Interviewer: What surface does this nanobody cover?

Designer: A mostly helical face of a DUF3015 domain-containing protein from Hyphomonadaceae, where nonpolar side chains lie among charged ones. The structures are modelled, and every binding effect is a prediction rather than a measurement.

Interviewer: The target sequence is: MCLLAVASCEQETSERHSSAGINETQIRLIANDLAVEKGMNLLCEANGEDNLSTFMEELRHSGISKEVRESIAADSVVMMNKISTEEPEYICTPEMFESSAIRVAEARKKWDEMRGITQ

The starting nanobody is: QVQLQESGGGLVQAGGSLRLSCAASGNIKKLPTMGWYRQAPGKERELVASITSFGSTNYADSVKGRFTISRDNAKNTVYLQMNSLKPEDTAVYYCAASLYFGYYDYGNDESDYDYWGQGTQVTVSS

The predicted pose of the binder on its target:
């Protein structure tokens, strides 16, 4: 047992997530929602918070392995770039922003719940 | 706001082919994700295939290699080409659309689909 890295020592169970209470699939979906938001803000020149960067920094302190974090970051850049290079008439609409805002709020709430932070 | 209308269902012999179409109409320029779900009698509705406006696709394992999803952005229409049909493919097929982009390996969760068609019956006889 590695006493100095308690969170990482408990991650070696069959095909389960890298740390207690944190679901890798769900954090990838959360990151995707935030990457879409960032891409929309870039394309539409909107003054929005950078929730993706905040999330990635929070992941660094959550016990998730560097390999998983880098994979998530890479996929997030791909999605952000796909959105930010679209046509503004498609993306920069009230409907798309409303949908994104709802999903971003749910993503942040789910992330807080996974970390044991109550809203 | 957005209405989805399926067509192309029917009765076909095992090993045959069908092509489903779903046209989106309403006050929207393009839909981020469109796809097909199916529900067999007594079963939960399940994903068949989805496609993003970027062309990224996601398929259920049971249909990989037999079904192909495609879309025509100019007509706001999604298609499902179903080849090598089996009796197990018998179901009501629903068109669905979302204002959100799914993660390519996981797609959108079913609850993320904002718009649904009324369904079209596909029956594959043995």
């Amino acid at each position: 047992m590695c006493l100095l890295a308690v969170a990482s020592c408990e991650q070696e169970t069959s095909e389960r997530h890298s740390s207690a209470g944190i679901n890798e699939t769900q954090i990838r979906l959360i990151a995707n929602d935030l990457a879409v938001e960032k891409g929309m803000n870039l394309l539409c020149e909107a003054n929005g918070e950078d929730n993706l960067s905040t999330f990635m920094e929070e992941l660094r302190h959550s016990g998730i392995s560097k390999e998983v974090r880098e994979s998530i970051a890479a996929d997030s850049v791909v999605m952000m770039n796909k959105i930010s290079t679209e046509e503004p008439e498609y993306i920069c609409t009230p409907e798309m922003f409303e949908s994104s805002a709802i999903r971003v709020a749910e993503a942040r709430k789910k992330w807080d719940e996974m970390r044991g932070i109550t809203q | 706001q957005v209405q989805l209308q399926e067509s192309g269902g029917g009765l076909v012999q095992a090993g045959g082919s069908l092509r489903l179409s779903c046209a989106a109409s309403g006050n929207i320029k393009k839909l981020p994700t469109m796809g097909w779900y199916r529900q067999a009698p007594g079963k939960e509705r399940e994903l068949v295939a989805s496609i993003t406006s970027f062309g990224s696709t996601n398929y259920a394992d049971s249909v990989k290699g037999r079904f192909t999803i495609s879309r025509d952005n100019a007509k706001n229409t999604v298609y499902l080409q179903m080849n090598s049909l089996k009796p197990e493919d018998t179901a009501v097929y629903y068109c669905a659309a979302s204002l959100y982009f799914g993660y390519y390996d996981y797609g959108n969760d079913e609850s993320d689909y904002d718009y649904w068609g009324q369904g079209t019956q596909v029956t594959v006889s043995s």

Numbering runs sequentially along each chain, with no antibody scheme. The binder's F54, in CDR2, rests against target K82, I83 and E86. True or false: F54→Q would cost some binding.

Designer: True, predicted binding falls sharply, and the mutant has no reliable placement on the target. A polar amide probably cannot replace a ring against I83 and the hydrocarbon stem of K82.

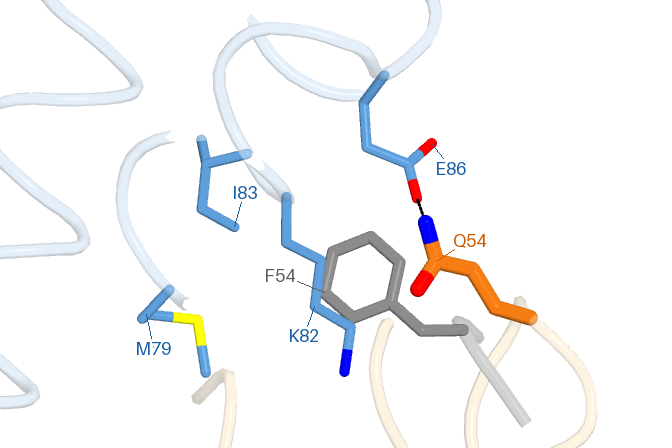
F54→Q near target M79, K82, I83 and E86, with the old side chain gray, the new one orange and target residues blue. The close-ups each come from a single predicted structure, whose polar contacts are dashed; the text follows the consensus of the predictions, so the two can differ.

Interviewer: What is the impact of F54→D, at that same patch?

Designer: Predicted binding weakens. Aspartate forms a salt bridge with target K82 but loses I83 and E86. The charge pair seems to repay only part of the lost packing.

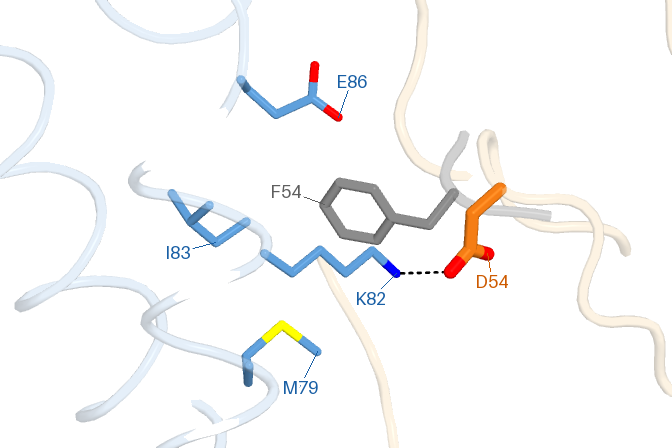
F54→D near target M79, K82, I83 and E86.

Interviewer: In CDR1, P32 sits against target Y90 and M96. Could P32→S cost the binder some grip?

Designer: Yes, the modelled grip loosens greatly, with no convincing bound arrangement. Proline may supply both a nonpolar surface and a rigid backbone, and serine offers neither.

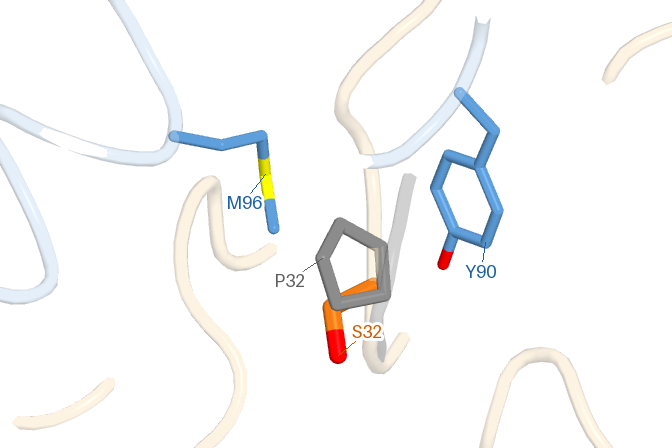
P32→S laid onto the earlier design's pose, beside target Y90 and M96.

Interviewer: The binder's K30 also touches target Y90. True or false: K30→R would sacrifice binding.

Designer: False; it is predicted to gain binding. Arginine keeps that contact and adds salt bridges to target E86 and E87, while binder K29 now reaches Y90 too. The broad guanidinium group probably spans the acidic loop better than lysine's single amine. This mutant becomes the working design.

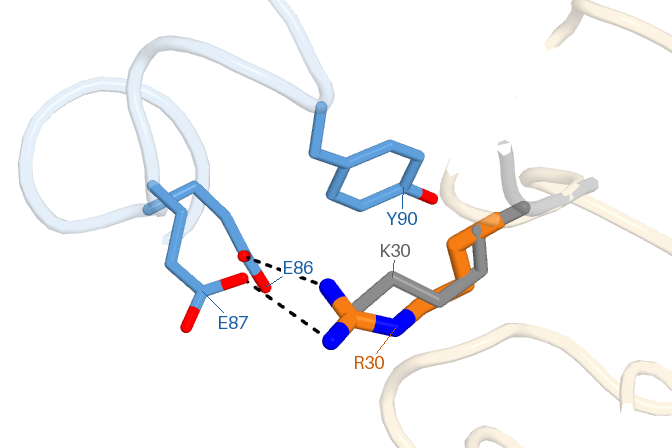
K30→R with target E86, E87 and Y90.

Interviewer: In CDR3, Y103 lies against target R28, L29, N32 and D75, hydrogen bonding to R28 and D75. How does Y103→D affect binding strength?

Designer: Computed strength drops steeply, and no dependable complex emerges. Aspartate is probably too short to span those residues, and it brings negative charge toward the target's D75.

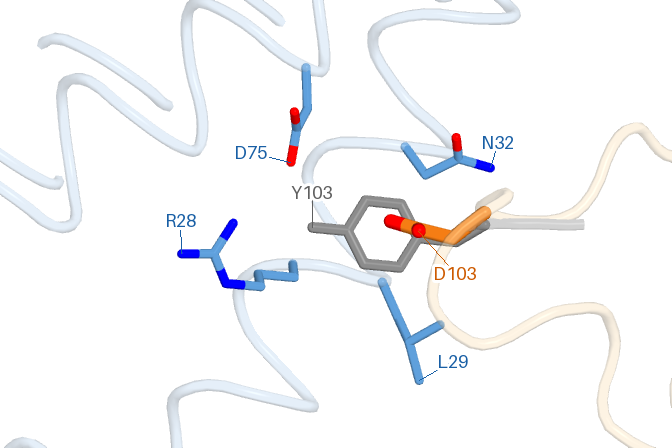
Y103→D among target R28, L29, N32 and D75.

Interviewer: The binder's Y100 hydrogen bonds to target N32 and D33 and leans on D33 and R103. Could Y100→F loosen the grip?

Designer: No, the expected grip stays about as before. Phenylalanine lies against target S99 and R103 without those hydrogen bonds, and binder F101 loses touch with target I91. The hydroxyl appears dispensable, but the replacement is not kept.

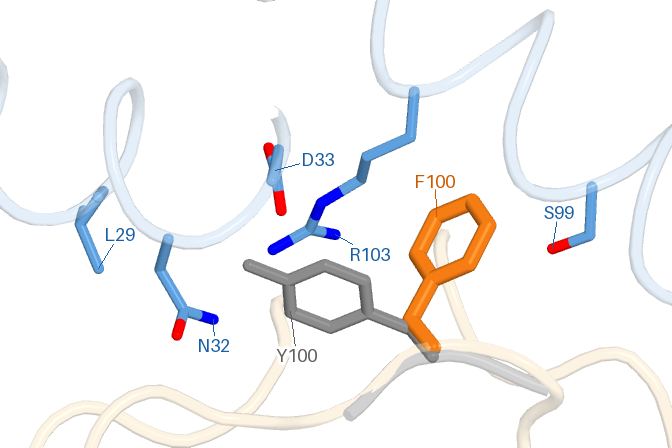
Y100→F with target L29, N32, D33, S99 and R103.

Interviewer: With R30 in the binder, F54 still meets target K82, I83 and E86. True or false: F54→D would cost binding in this setting.

Designer: True, predicted binding is lost again. Aspartate pairs with target K82, but the ring's packing disappears, as does the bridge from binder R30 to target E86. An acid so near E86 may disturb that pairing.

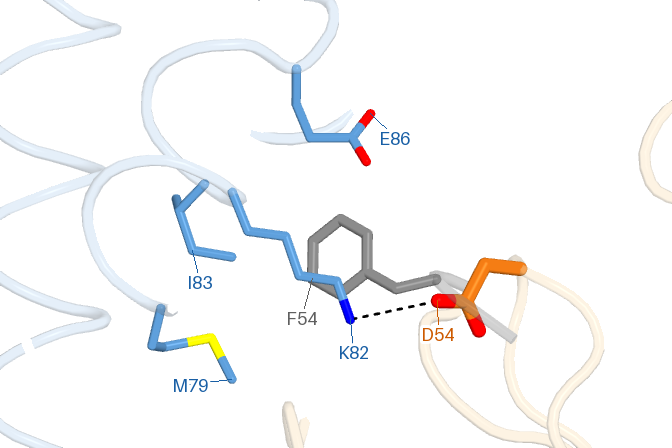
F54→D beside target M79, K82, I83 and E86.

Interviewer: Back at the binder's Y100, with its bonds to target N32 and D33 and its contact with R103, what does Y100→S do?

Designer: Predicted binding strength increases, and S100 joins the working design. Serine keeps only the contact with target R103, so the contacts do not explain the gain. Since phenylalanine changes little, shedding the bulky ring may let the loop settle more comfortably.

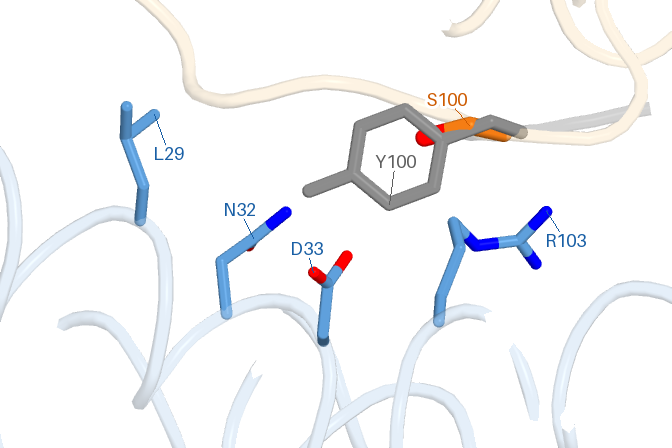
Y100→S with target L29, N32, D33 and R103.

Interviewer: The backbone of binder G102 hydrogen bonds to target N32. Could G102→W cost some grip?

Designer: Yes, the modelled grip loosens. Tryptophan only grazes target N32, M79 and R103. Binder Y103 shifts toward target V78, M79 and K82, giving up its packing against R28 and N32 and its hydrogen bond to D75. The added bulk seems to displace a valuable neighbour.

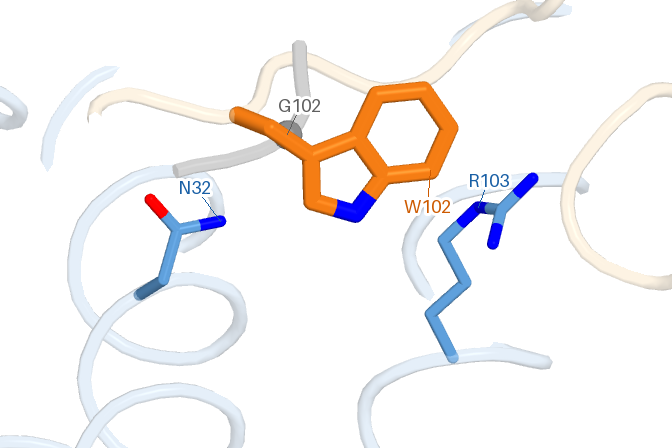
G102→W near target N32 and R103.

Interviewer: The binder's K29 now forms a salt bridge with target E87 and lies along E89 and Y90. True or false: K29→N would cost binding.

Designer: True, computed binding declines. Asparagine merely brushes target E89 and Y90, and the bridge is gone. Both length and positive charge probably matter beside this acidic stretch.

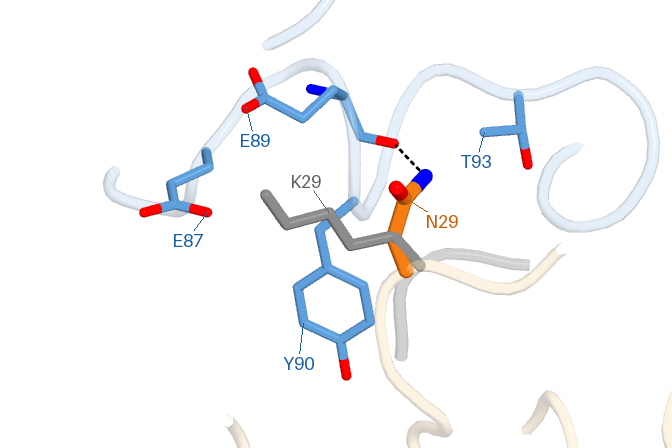
K29→N with target E87, E89, Y90 and T93.

Interviewer: In CDR3, Y106 touches target T25. What is the impact of Y106→A?

Designer: Predicted strength is essentially unaffected. Alanine makes no lasting target contact, which suggests the ring contributes little. The working design keeps tyrosine.

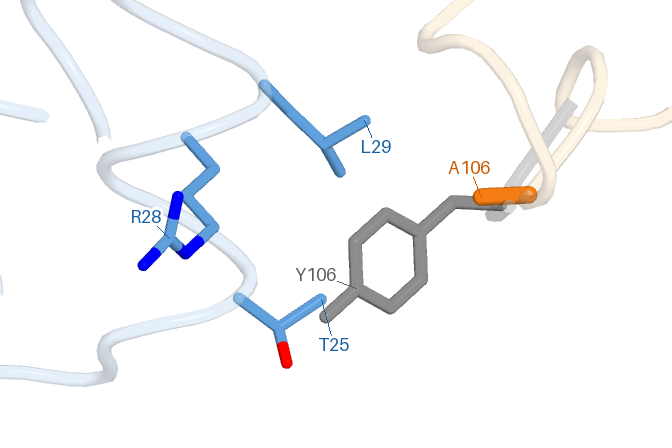
Y106→A near target T25, R28 and L29.

Interviewer: The binder's L99 nestles against target E95, M96 and S99. Could L99→S weaken its hold?

Designer: Yes, the expected hold weakens greatly, and the mutant cannot be placed with confidence. Leucine probably covers nonpolar surface around target M96 that a small polar side chain leaves exposed.

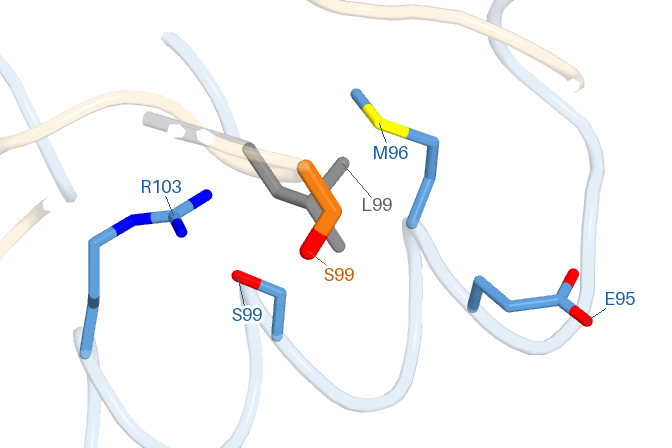
L99→S laid onto the earlier design's pose, with target E95, M96, S99 and R103.

Interviewer: The binder's F101 sits among target V36, M79, I83, Y90, I91 and M96. True or false: F101→M would give up binding.

Designer: True, the predicted loss is large, with no trustworthy binding geometry. Methionine is also hydrophobic, so this pocket seems to need the breadth and rigidity of a ring as well.

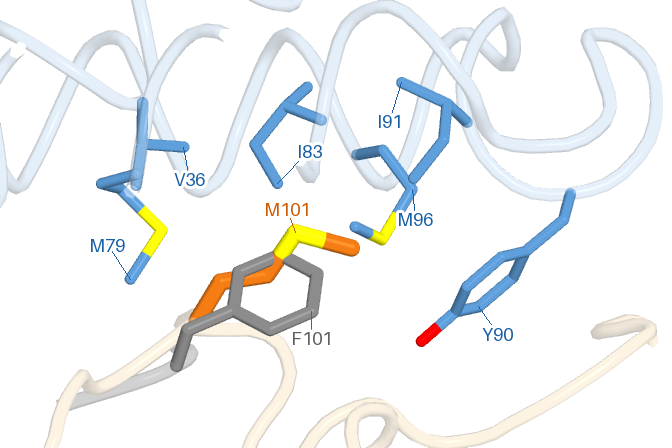
F101→M among target V36, M79, I83, Y90, I91 and M96.

Interviewer: In CDR3, D105 has no consistent contact with the target. How does D105→E affect binding?

Designer: Computed binding strengthens, and E105 enters the working design. Glutamate makes no consistent contact either, so the interface offers no direct explanation.

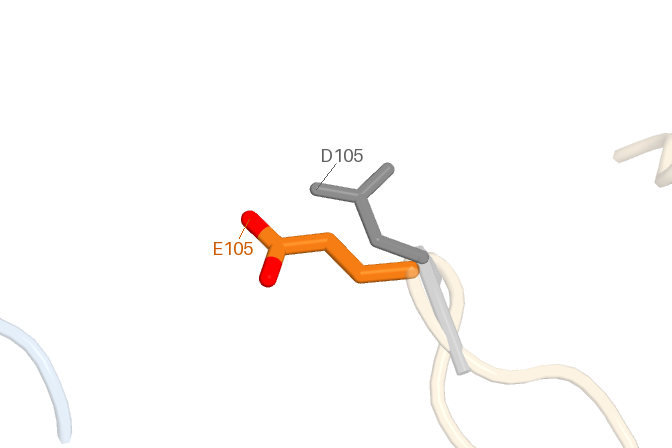
D105→E, with no target residue close enough to be drawn.

Interviewer: The binder's R30 bridges to target E86 and E87 and rests on Y90. Could R30→W cost some grip?

Designer: Yes, the modelled grip loosens drastically, leaving no credible bound position. Lysine and arginine both fit here, so a bulky, uncharged ring is probably a poor partner for the acidic loop.

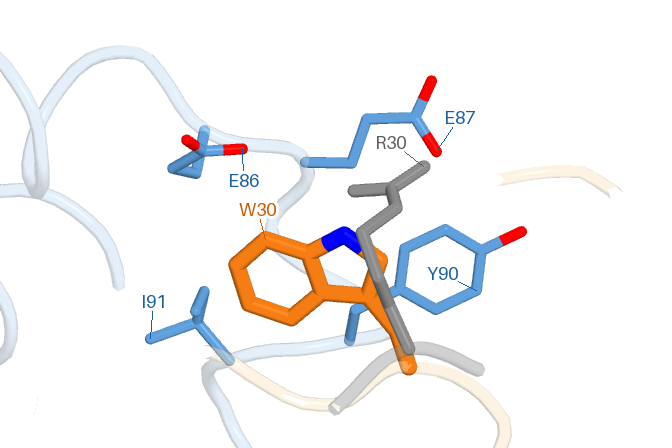
R30→W with target E86, E87, Y90 and I91.

Interviewer: The binder's Y106 now lies against target T25 and L29. True or false: Y106→D would cost binding.

Designer: True, predicted binding falls. Aspartate only skims target T25, although binder D112 gains a salt bridge with target R103. Because alanine is tolerated in the earlier working design, the new charge is a likelier cause than the missing ring.

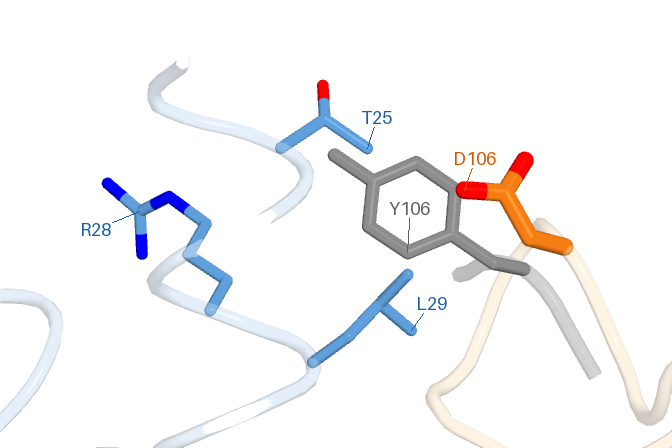
Y106→D near target T25, R28 and L29.

Interviewer: Which design comes out best overall?

Designer: The one carrying K30→R, Y100→S and D105→E. Its predicted binding is far better than the starting nanobody's, and its interface is modelled with confidence.

Its sequence is: QVQLQESGGGLVQAGGSLRLSCAASGNIKRLPTMGWYRQAPGKERELVASITSFGSTNYADSVKGRFTISRDNAKNTVYLQMNSLKPEDTAVYYCAASLSFGYYEYGNDESDYDYWGQGTQVTVSS

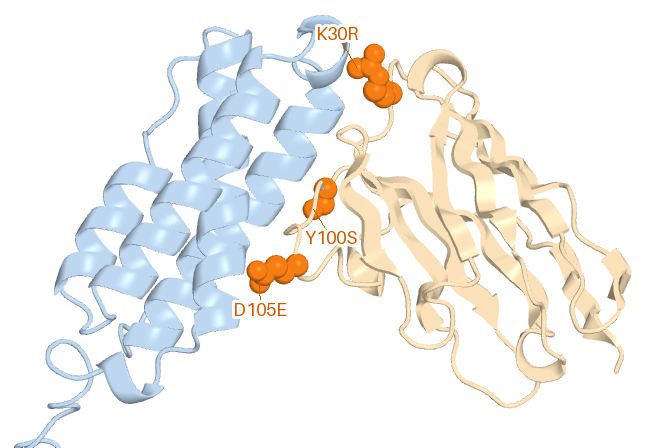
The whole final complex, with the target pale blue, the binder pale orange and the side chains that differ from the start as orange spheres.

Interviewer: What does this target want from a binder?

Designer: The predictions favor a well-fitted nonpolar core: binder F101 in the pocket, F54 against target I83, and P32 and L99 around target M96. Beside that core, they favor long, positive side chains at binder positions 29 and 30, especially arginine at 30, facing target E86 and E87. In CDR3, they favor Y103 reaching across target R28, L29, N32 and D75, with glycine at 102, serine over an aromatic ring at 100 and, for unclear reasons, glutamate at 105.

They argue against polar replacements in the core, even one that gains a salt bridge, and against trading the ring at binder position 101 for a flexible chain. They also disfavor losing the positive charges in CDR1, adding bulk at 102, and placing aspartate at 103 or 106.